Engineer: What surface of the target does the binder cover?

Analyst: The target is a YolD-like family protein from Staphylococcus. The binder lies across one face of a helix rich in polar residues and a neighbouring loop that carries a tyrosine, a leucine and an aspartate. All structures and outcomes here are computed, with no measured affinity behind them.

Engineer: This is the target: MPEQFERLHQYAVDQTKIERPILSEDQIHELNQQIHIAFQEQCPIRVRYFKGGWIQTIKMMPDKINYLDQVLIGINLKQQQQIKLSLLDIVQITLCRNAS

And this is the starting binder, a three-helix miniprotein of 94 residues: SAYAMVKEATRQFREAVAELRRIARAEGDEEILRELEEIERMIDEKDREFDRRARKVRSEEEMERLADIMLARFLPVIRRIKAVIRRLRRQRAR

This is the structural model for those sequences.
Amino acid sequence: MPEQFERLHQYAVDQTKIERPILSEDQIHELNQQIHIAFQEQCPIRVRYFKGGWIQTIKMMPDKINYLDQVLIGINLKQQQQIKLSLLDIVQITLCRNAS
Amino acid sequence: SAYAMVKEATRQFREAVAELRRIARAEGDEEILRELEEIERMIDEKDREFDRRARKVRSEEEMERLADIMLARFLPVIRRIKAVIRRLRRQRAR
Repeated sequence: MPEQFERLHQYAVDQTKIERPILSEDQIHELNQQIHIAFQEQCPIRVRYFKGGWIQTIKMMPDKINYLDQVLIGINLKQQQQIKLSLLDIVQITLCRNAS
Repeated sequence: SAYAMVKEATRQFREAVAELRRIARAEGDEEILRELEEIERMIDEKDREFDRRARKVRSEEEMERLADIMLARFLPVIRRIKAVIRRLRRQRAR
């Protein structure tokens, strides 16, 4: 019964799915620049990332990169919880001077 | 800096290899120990190449592009480290 609710929700979500965006070399370079600046300035970031067929947006305080697992680790500002984002899923990073 | 990002990645790979070597040594797994030695040699070779290329870089933008290239060239190292982890987990799960 709970699993059928989840399947119905997943069906509705599937109707809005997009394919994974392909980033240009310049876009990848810009992402790395923004990540570097965010670490250097200890600045929150707005991250747009691909998940399950669509783009999601969060605000986070970046903490570190685990290069073996290829993840950006930090704190989700809205939920105050740790979040790990695959570097391969990230499509845009914008620096936030105001965390709220 | 972009230079520091590549050095941090290299440090993380070396730390992973060192930890896996301790585990493999405790289990007496000579095949895994030889694989870890090869992986460390790969890390050292790529680290030396990065430093050679970095000395010729004249701008931060050039360093950032070099870093992107060098980080991508670590993908074979990452795959081999993960394979060792999977093998050791299977052995320890028994």

Each variant builds on the best design so far and is compared with it. Binder Gln12, in helix 1, hydrogen-bonds to the backbone of target Ile65 and Tyr67 and rests against that tyrosine. Is Gln12→Glu an improvement?

Analyst: No, a predicted regression, with no reliable placement on the target. Glutamate has nearly the same shape, but it probably misses the amide's ability to donate hydrogen bonds to backbone carbonyls.

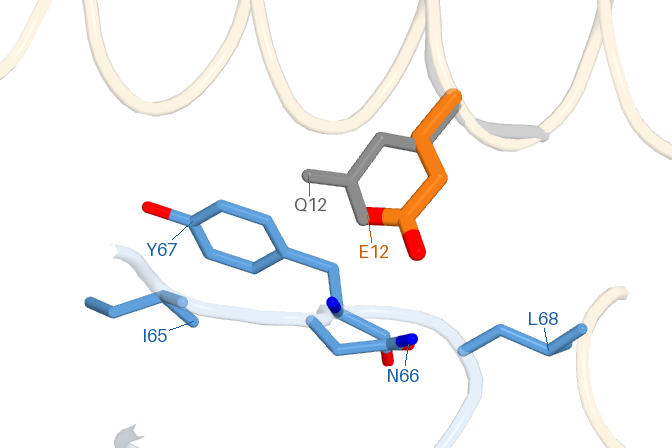
Gln12→Glu overlaid on the earlier pose by target Ile65 and Tyr67, with the old side chain gray, the new one orange and target residues blue. The close-ups each come from a single predicted structure, whose polar contacts are dashed; the discussion ignores those that don't recur across predictions.

Engineer: Binder Ile78, in helix 3, packs against target Leu68. How does Ile78→Gln compare?

Analyst: It is predicted to bind more weakly, and its position is uncertain. A polar amide is presumably a poor partner for a hydrophobic leucine.

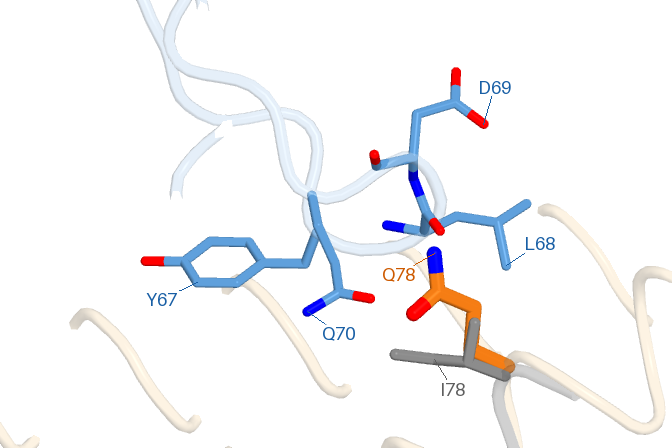
Ile78→Gln overlaid on the earlier pose near target Leu68.

Engineer: Binder Phe13, in helix 1, touches both Tyr67 and Leu68 of the target. Does Phe13→Leu tend to improve or spoil binding?

Analyst: It tends to spoil it in the prediction, leaving no clear binding arrangement. Leucine is still hydrophobic, but may lack the ring's reach and flat face.

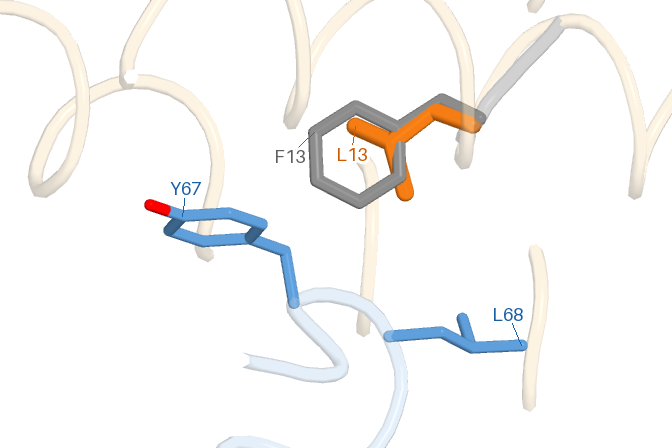
Phe13→Leu beside target Tyr67 and Leu68.

Engineer: Binder Glu64, in helix 3, packs against target His29 and Gln33 and hydrogen-bonds to both. Is Glu64→Ser harmful or helpful?

Analyst: Helpful, the prediction suggests. Serine only grazes those residues, while binder Glu61 now hydrogen-bonds to both. The smaller side chain may make room for a better-placed glutamate. Ser64 is carried forward.

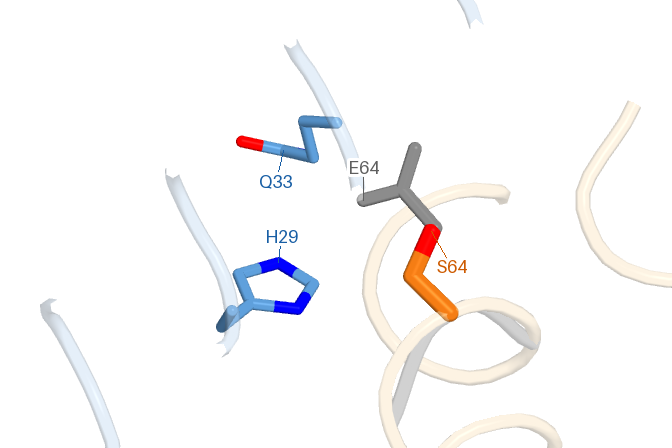
Glu64→Ser beside target His29 and Gln33.

Engineer: Back to binder Gln12 and its bonds to the backbone of target Ile65 and Tyr67. Is Gln12→Val a gain, a loss or neutral?

Analyst: A large predicted loss, without a dependable pose. Valine's short side chain cannot hydrogen-bond, which likely leaves that stretch of target backbone without its partner.

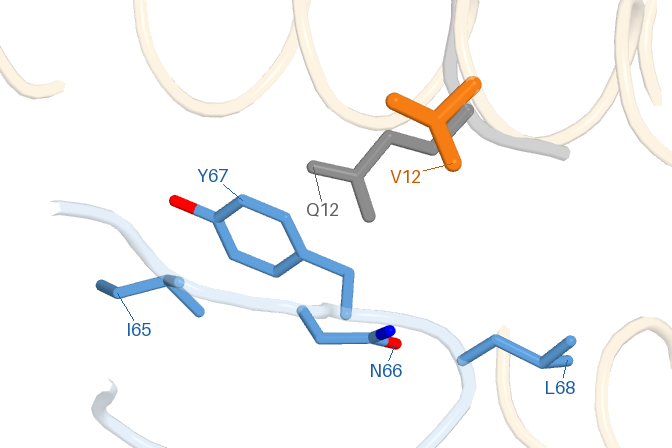
Gln12→Val overlaid on the earlier pose near target Ile65 and Tyr67.

Engineer: Binder Leu75, in helix 3, just brushes target Gln70. What happens with Leu75→Val?

Analyst: Predicted binding stays about where it is. Valine makes no lasting contact, so the original touch probably contributes little. Leu75 stays.

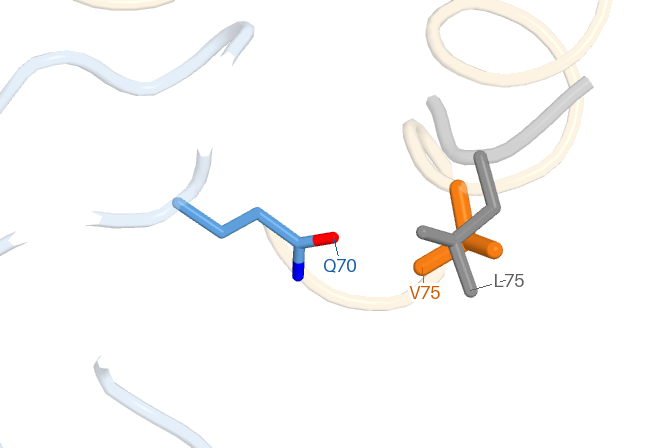
Leu75→Val near target Gln70.

Engineer: Does Gln12→Met, again at the binder residue that bonds to the target loop's backbone, represent an improvement?

Analyst: No, a large computed regression, and the complex is poorly defined. Methionine has about glutamine's length without its amide. Together with glutamate and valine, that points to hydrogen-bond donation as the requirement.

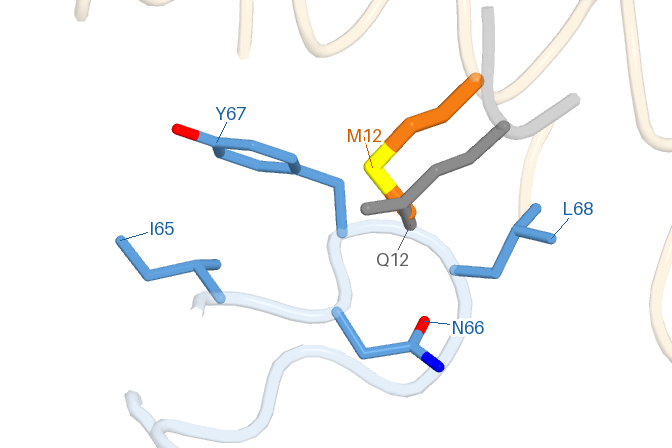
Gln12→Met beside target Ile65 and Tyr67.

Engineer: Binder Leu71, in helix 3, leans on target Tyr67. How does Leu71→Gly bind?

Analyst: More weakly, by prediction, with no convincing pose. Removing the side chain likely uncovers part of the tyrosine, and glycine may also loosen the helix.

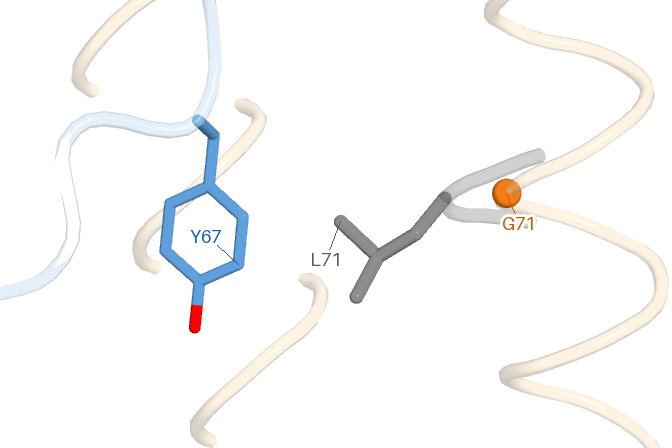
Leu71→Gly beside target Tyr67.

Engineer: Binder Ala9, in helix 1, also sits against target Tyr67. Does Ala9→Val improve or spoil things?

Analyst: It is expected to spoil binding badly, and the binder finds no settled position. The space beside the ring may be too tight for a branched side chain.

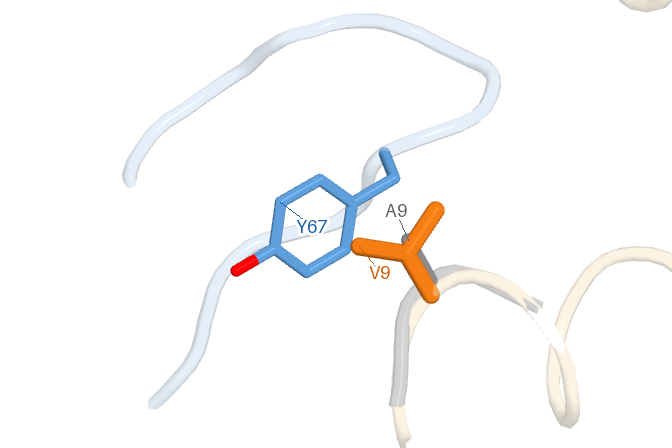
Ala9→Val overlaid on the earlier pose by target Tyr67.

Engineer: Is Phe13→Met, replacing the binder ring that meets target Tyr67 and Leu68, harmful or helpful?

Analyst: Very harmful, according to the prediction, which offers no trustworthy pose. As with leucine, hydrophobicity alone seems insufficient, and a flexible chain may replace a rigid ring poorly.

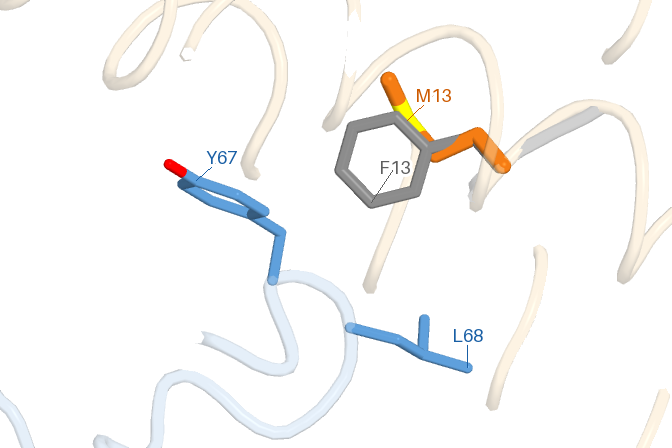
Phe13→Met overlaid on the earlier pose by target Tyr67 and Leu68.

Engineer: Binder Met5, in helix 1, lightly touches target His36, Ile65 and Tyr67, while binder Ser64 grazes target His29 and Gln33. How would you label Met5→Thr together with Ser64→His?

Analyst: A predicted loss, with the placement in doubt. Threonine may give up hydrophobic contact, or histidine may crowd binder Glu61, but the two effects cannot be separated.

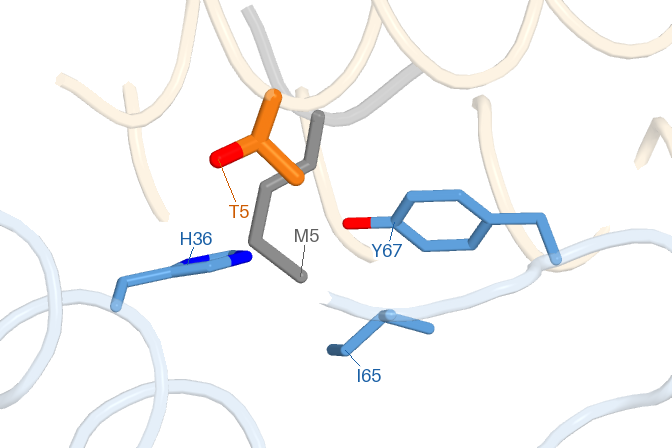
Met5→Thr near target His36, Ile65 and Tyr67.

Engineer: Binder Arg89, late in helix 3, has no persistent contact with the target. What happens with Arg89→Glu?

Analyst: Predicted binding goes up, and Glu89 is kept. It makes no stable contact either, so the interface does not explain the result. Easing repulsion in an arginine-rich stretch of the binder is one possibility.

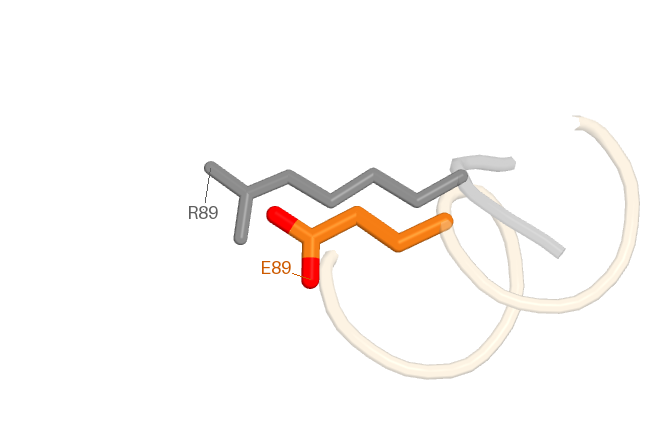
Arg89→Glu, with no target residue close enough to draw.

Engineer: Is Ala9→Gly, which removes the binder methyl group lying against target Tyr67, an improvement?

Analyst: No, a modelled regression. Glycine hardly reaches the tyrosine. The methyl probably fills a small space while also supporting the helix.

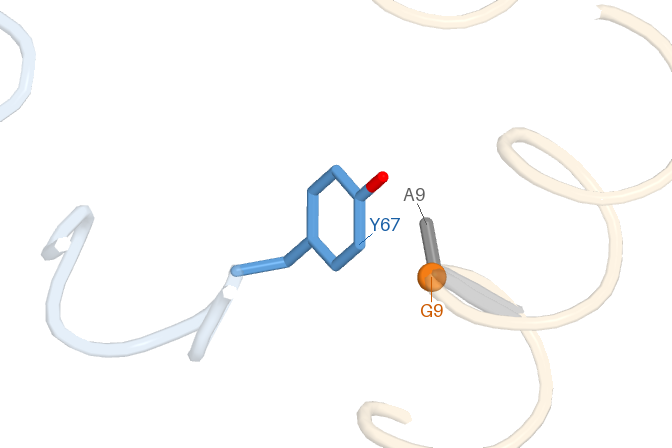
Ala9→Gly by target Tyr67, with the old binder overlaid on the new pose.

Engineer: How does Ala9→Trp compare, putting a large ring at that same contact with target Tyr67?

Analyst: It is predicted to bind far more weakly, with no credible pose. Both larger residues fare worse than glycine, so crowding here seems to cost more than a gap.

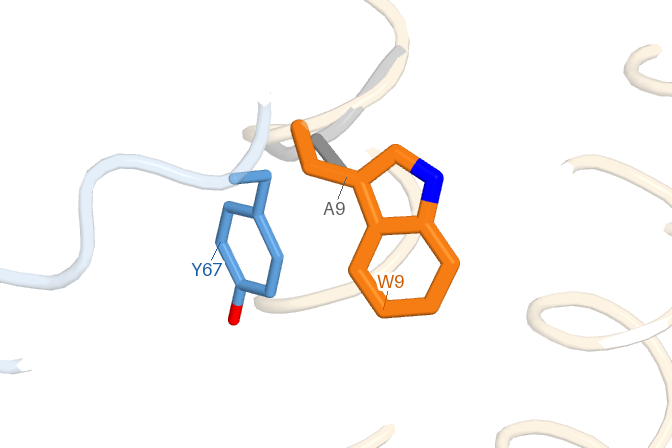
Ala9→Trp overlaid on the earlier pose by target Tyr67.

Engineer: Return to binder Leu71, which packs on target Tyr67. Does Leu71→Tyr tend to improve or spoil binding?

Analyst: It tends to improve it in the model. Tyr71 keeps that contact, packs against target Asn32 and His36, and hydrogen-bonds to His36. Elsewhere, binder Ala2 gains contact with target His36, and binder Phe13 loses its packing on target Leu68. A ring tipped with a hydroxyl seems well suited to bridging the target's loop and polar helix. Tyr71 is carried forward.

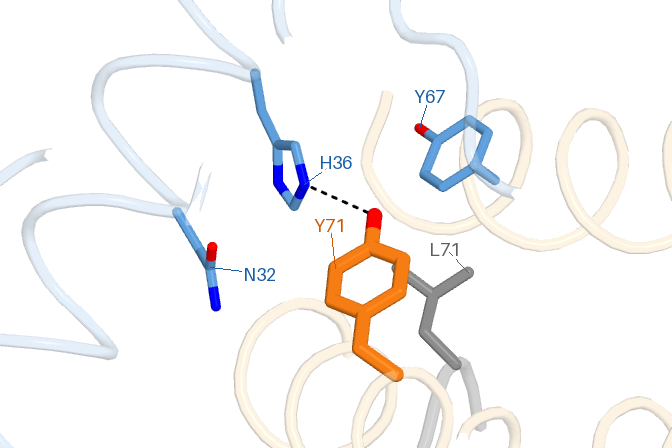
Leu71→Tyr among target Asn32, His36 and Tyr67.

Engineer: Binder Phe13 now packs only against target Tyr67. Is Phe13→Trp harmful or helpful?

Analyst: Strongly harmful, as computed, and no firm pose emerges. Tryptophan is aromatic but probably too bulky. With leucine and methionine also losing, the site appears to need phenylalanine's particular shape.

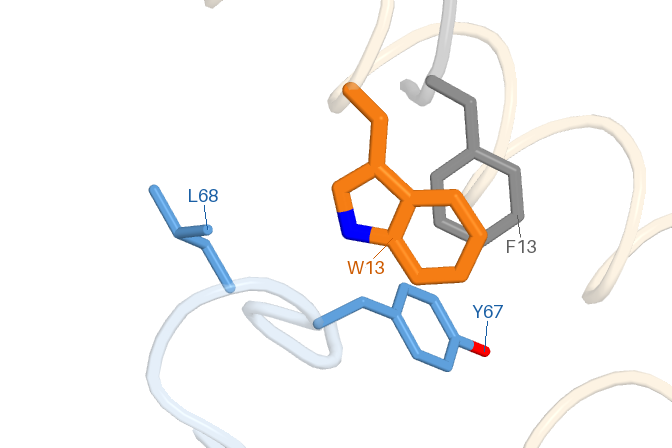
Phe13→Trp beside target Tyr67 and Leu68.

Engineer: Binder Glu38, in helix 2, makes no regular target contact, and binder Ile85, in helix 3, skims target Leu68. Is Glu38→Lys with Ile85→Arg a gain, a loss or neutral?

Analyst: A predicted gain, and both are kept. Arg85 forms a salt bridge with target Asp69, while Lys38 stays off the interface. The new charge pair is a plausible cause, though neither mutation appears alone to settle that.

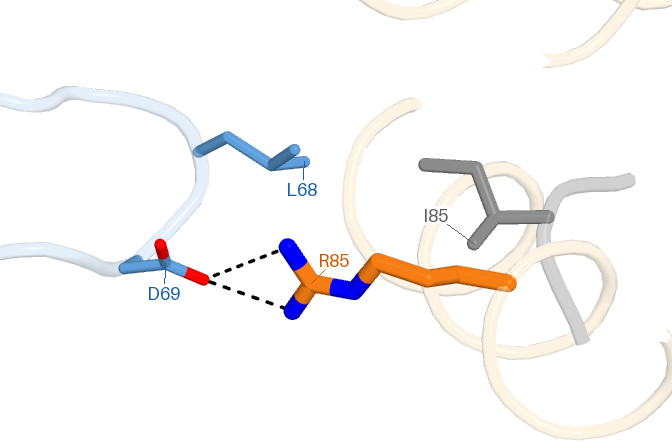
Ile85→Arg beside target Leu68 and Asp69.

Engineer: Binder Glu27, in helix 1, and binder Ile69, in helix 3, both lack a consistent target contact. What happens with Glu27→Leu plus Ile69→Val?

Analyst: Binding is expected to stay put. Neither replacement engages the target, which may be why, and the pair is not kept.

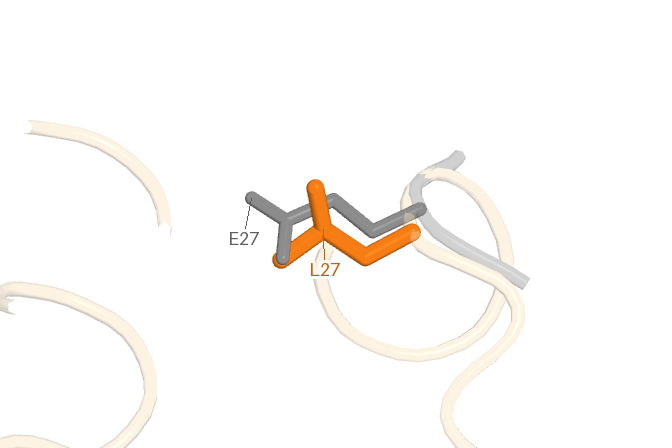
Glu27→Leu, with no target residue within drawing range.

Engineer: Does Glu27→Leu alone, at that same site off the interface, represent an improvement?

Analyst: No, predicted binding is neither better nor worse. Leucine makes no lasting contact, so the target seems indifferent to this swap, and Glu27 stays.

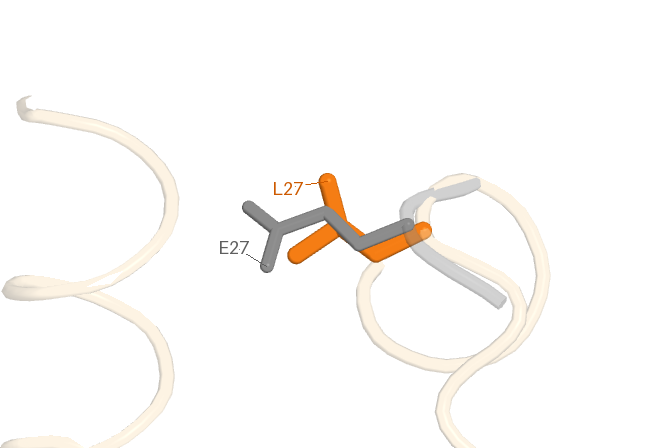
Glu27→Leu on its own, with no target residue nearby to show.

Engineer: Which design is best overall?

Analyst: The one carrying Glu38→Lys, Glu64→Ser, Leu71→Tyr, Ile85→Arg and Arg89→Glu. It is predicted to bind far better than the starting design, with a confidently modelled interface.

Its sequence is: SAYAMVKEATRQFREAVAELRRIARAEGDEEILRELEKIERMIDEKDREFDRRARKVRSEEEMSRLADIMYARFLPVIRRIKAVRRRLERQRAR

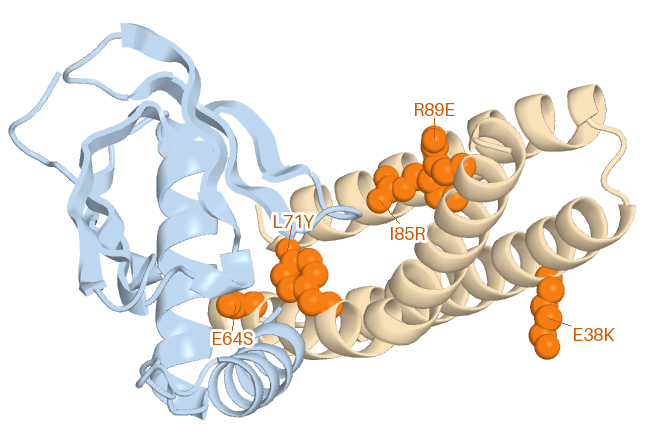
The final complex, with the target pale blue, the binder pale orange and side chains that differ from the start as orange spheres.

Engineer: So what does this target want from a binder?

Analyst: The predictions favor a close fit around target Tyr67 and Leu68. On binder helix 1, that means tiny Ala9 against the tyrosine, the amide of Gln12 bonding to the loop backbone, and the ring of Phe13, which touches both residues in the final model. On binder helix 3, they favor hydrophobic Ile78, which covers target Leu68 along with Ile81 and Lys82, and Tyr71, which links target Tyr67 to Asn32 and His36.

Around that core, the favored partners are mostly polar. A small Ser64 accompanies binder Glu61 bonding to target His29 and Gln33, while binder Asp68, never varied, bonds to target His29 and Asn32. Positively charged Arg85 pairs with target Asp69, although its predicted benefit comes jointly with Lys38.

The predictions argue against enlarging or shrinking binder Ala9, losing the amide at 12, swapping Phe13 for a chain or a bigger ring, stripping the side chain from 71, and putting a polar residue such as glutamine at 78.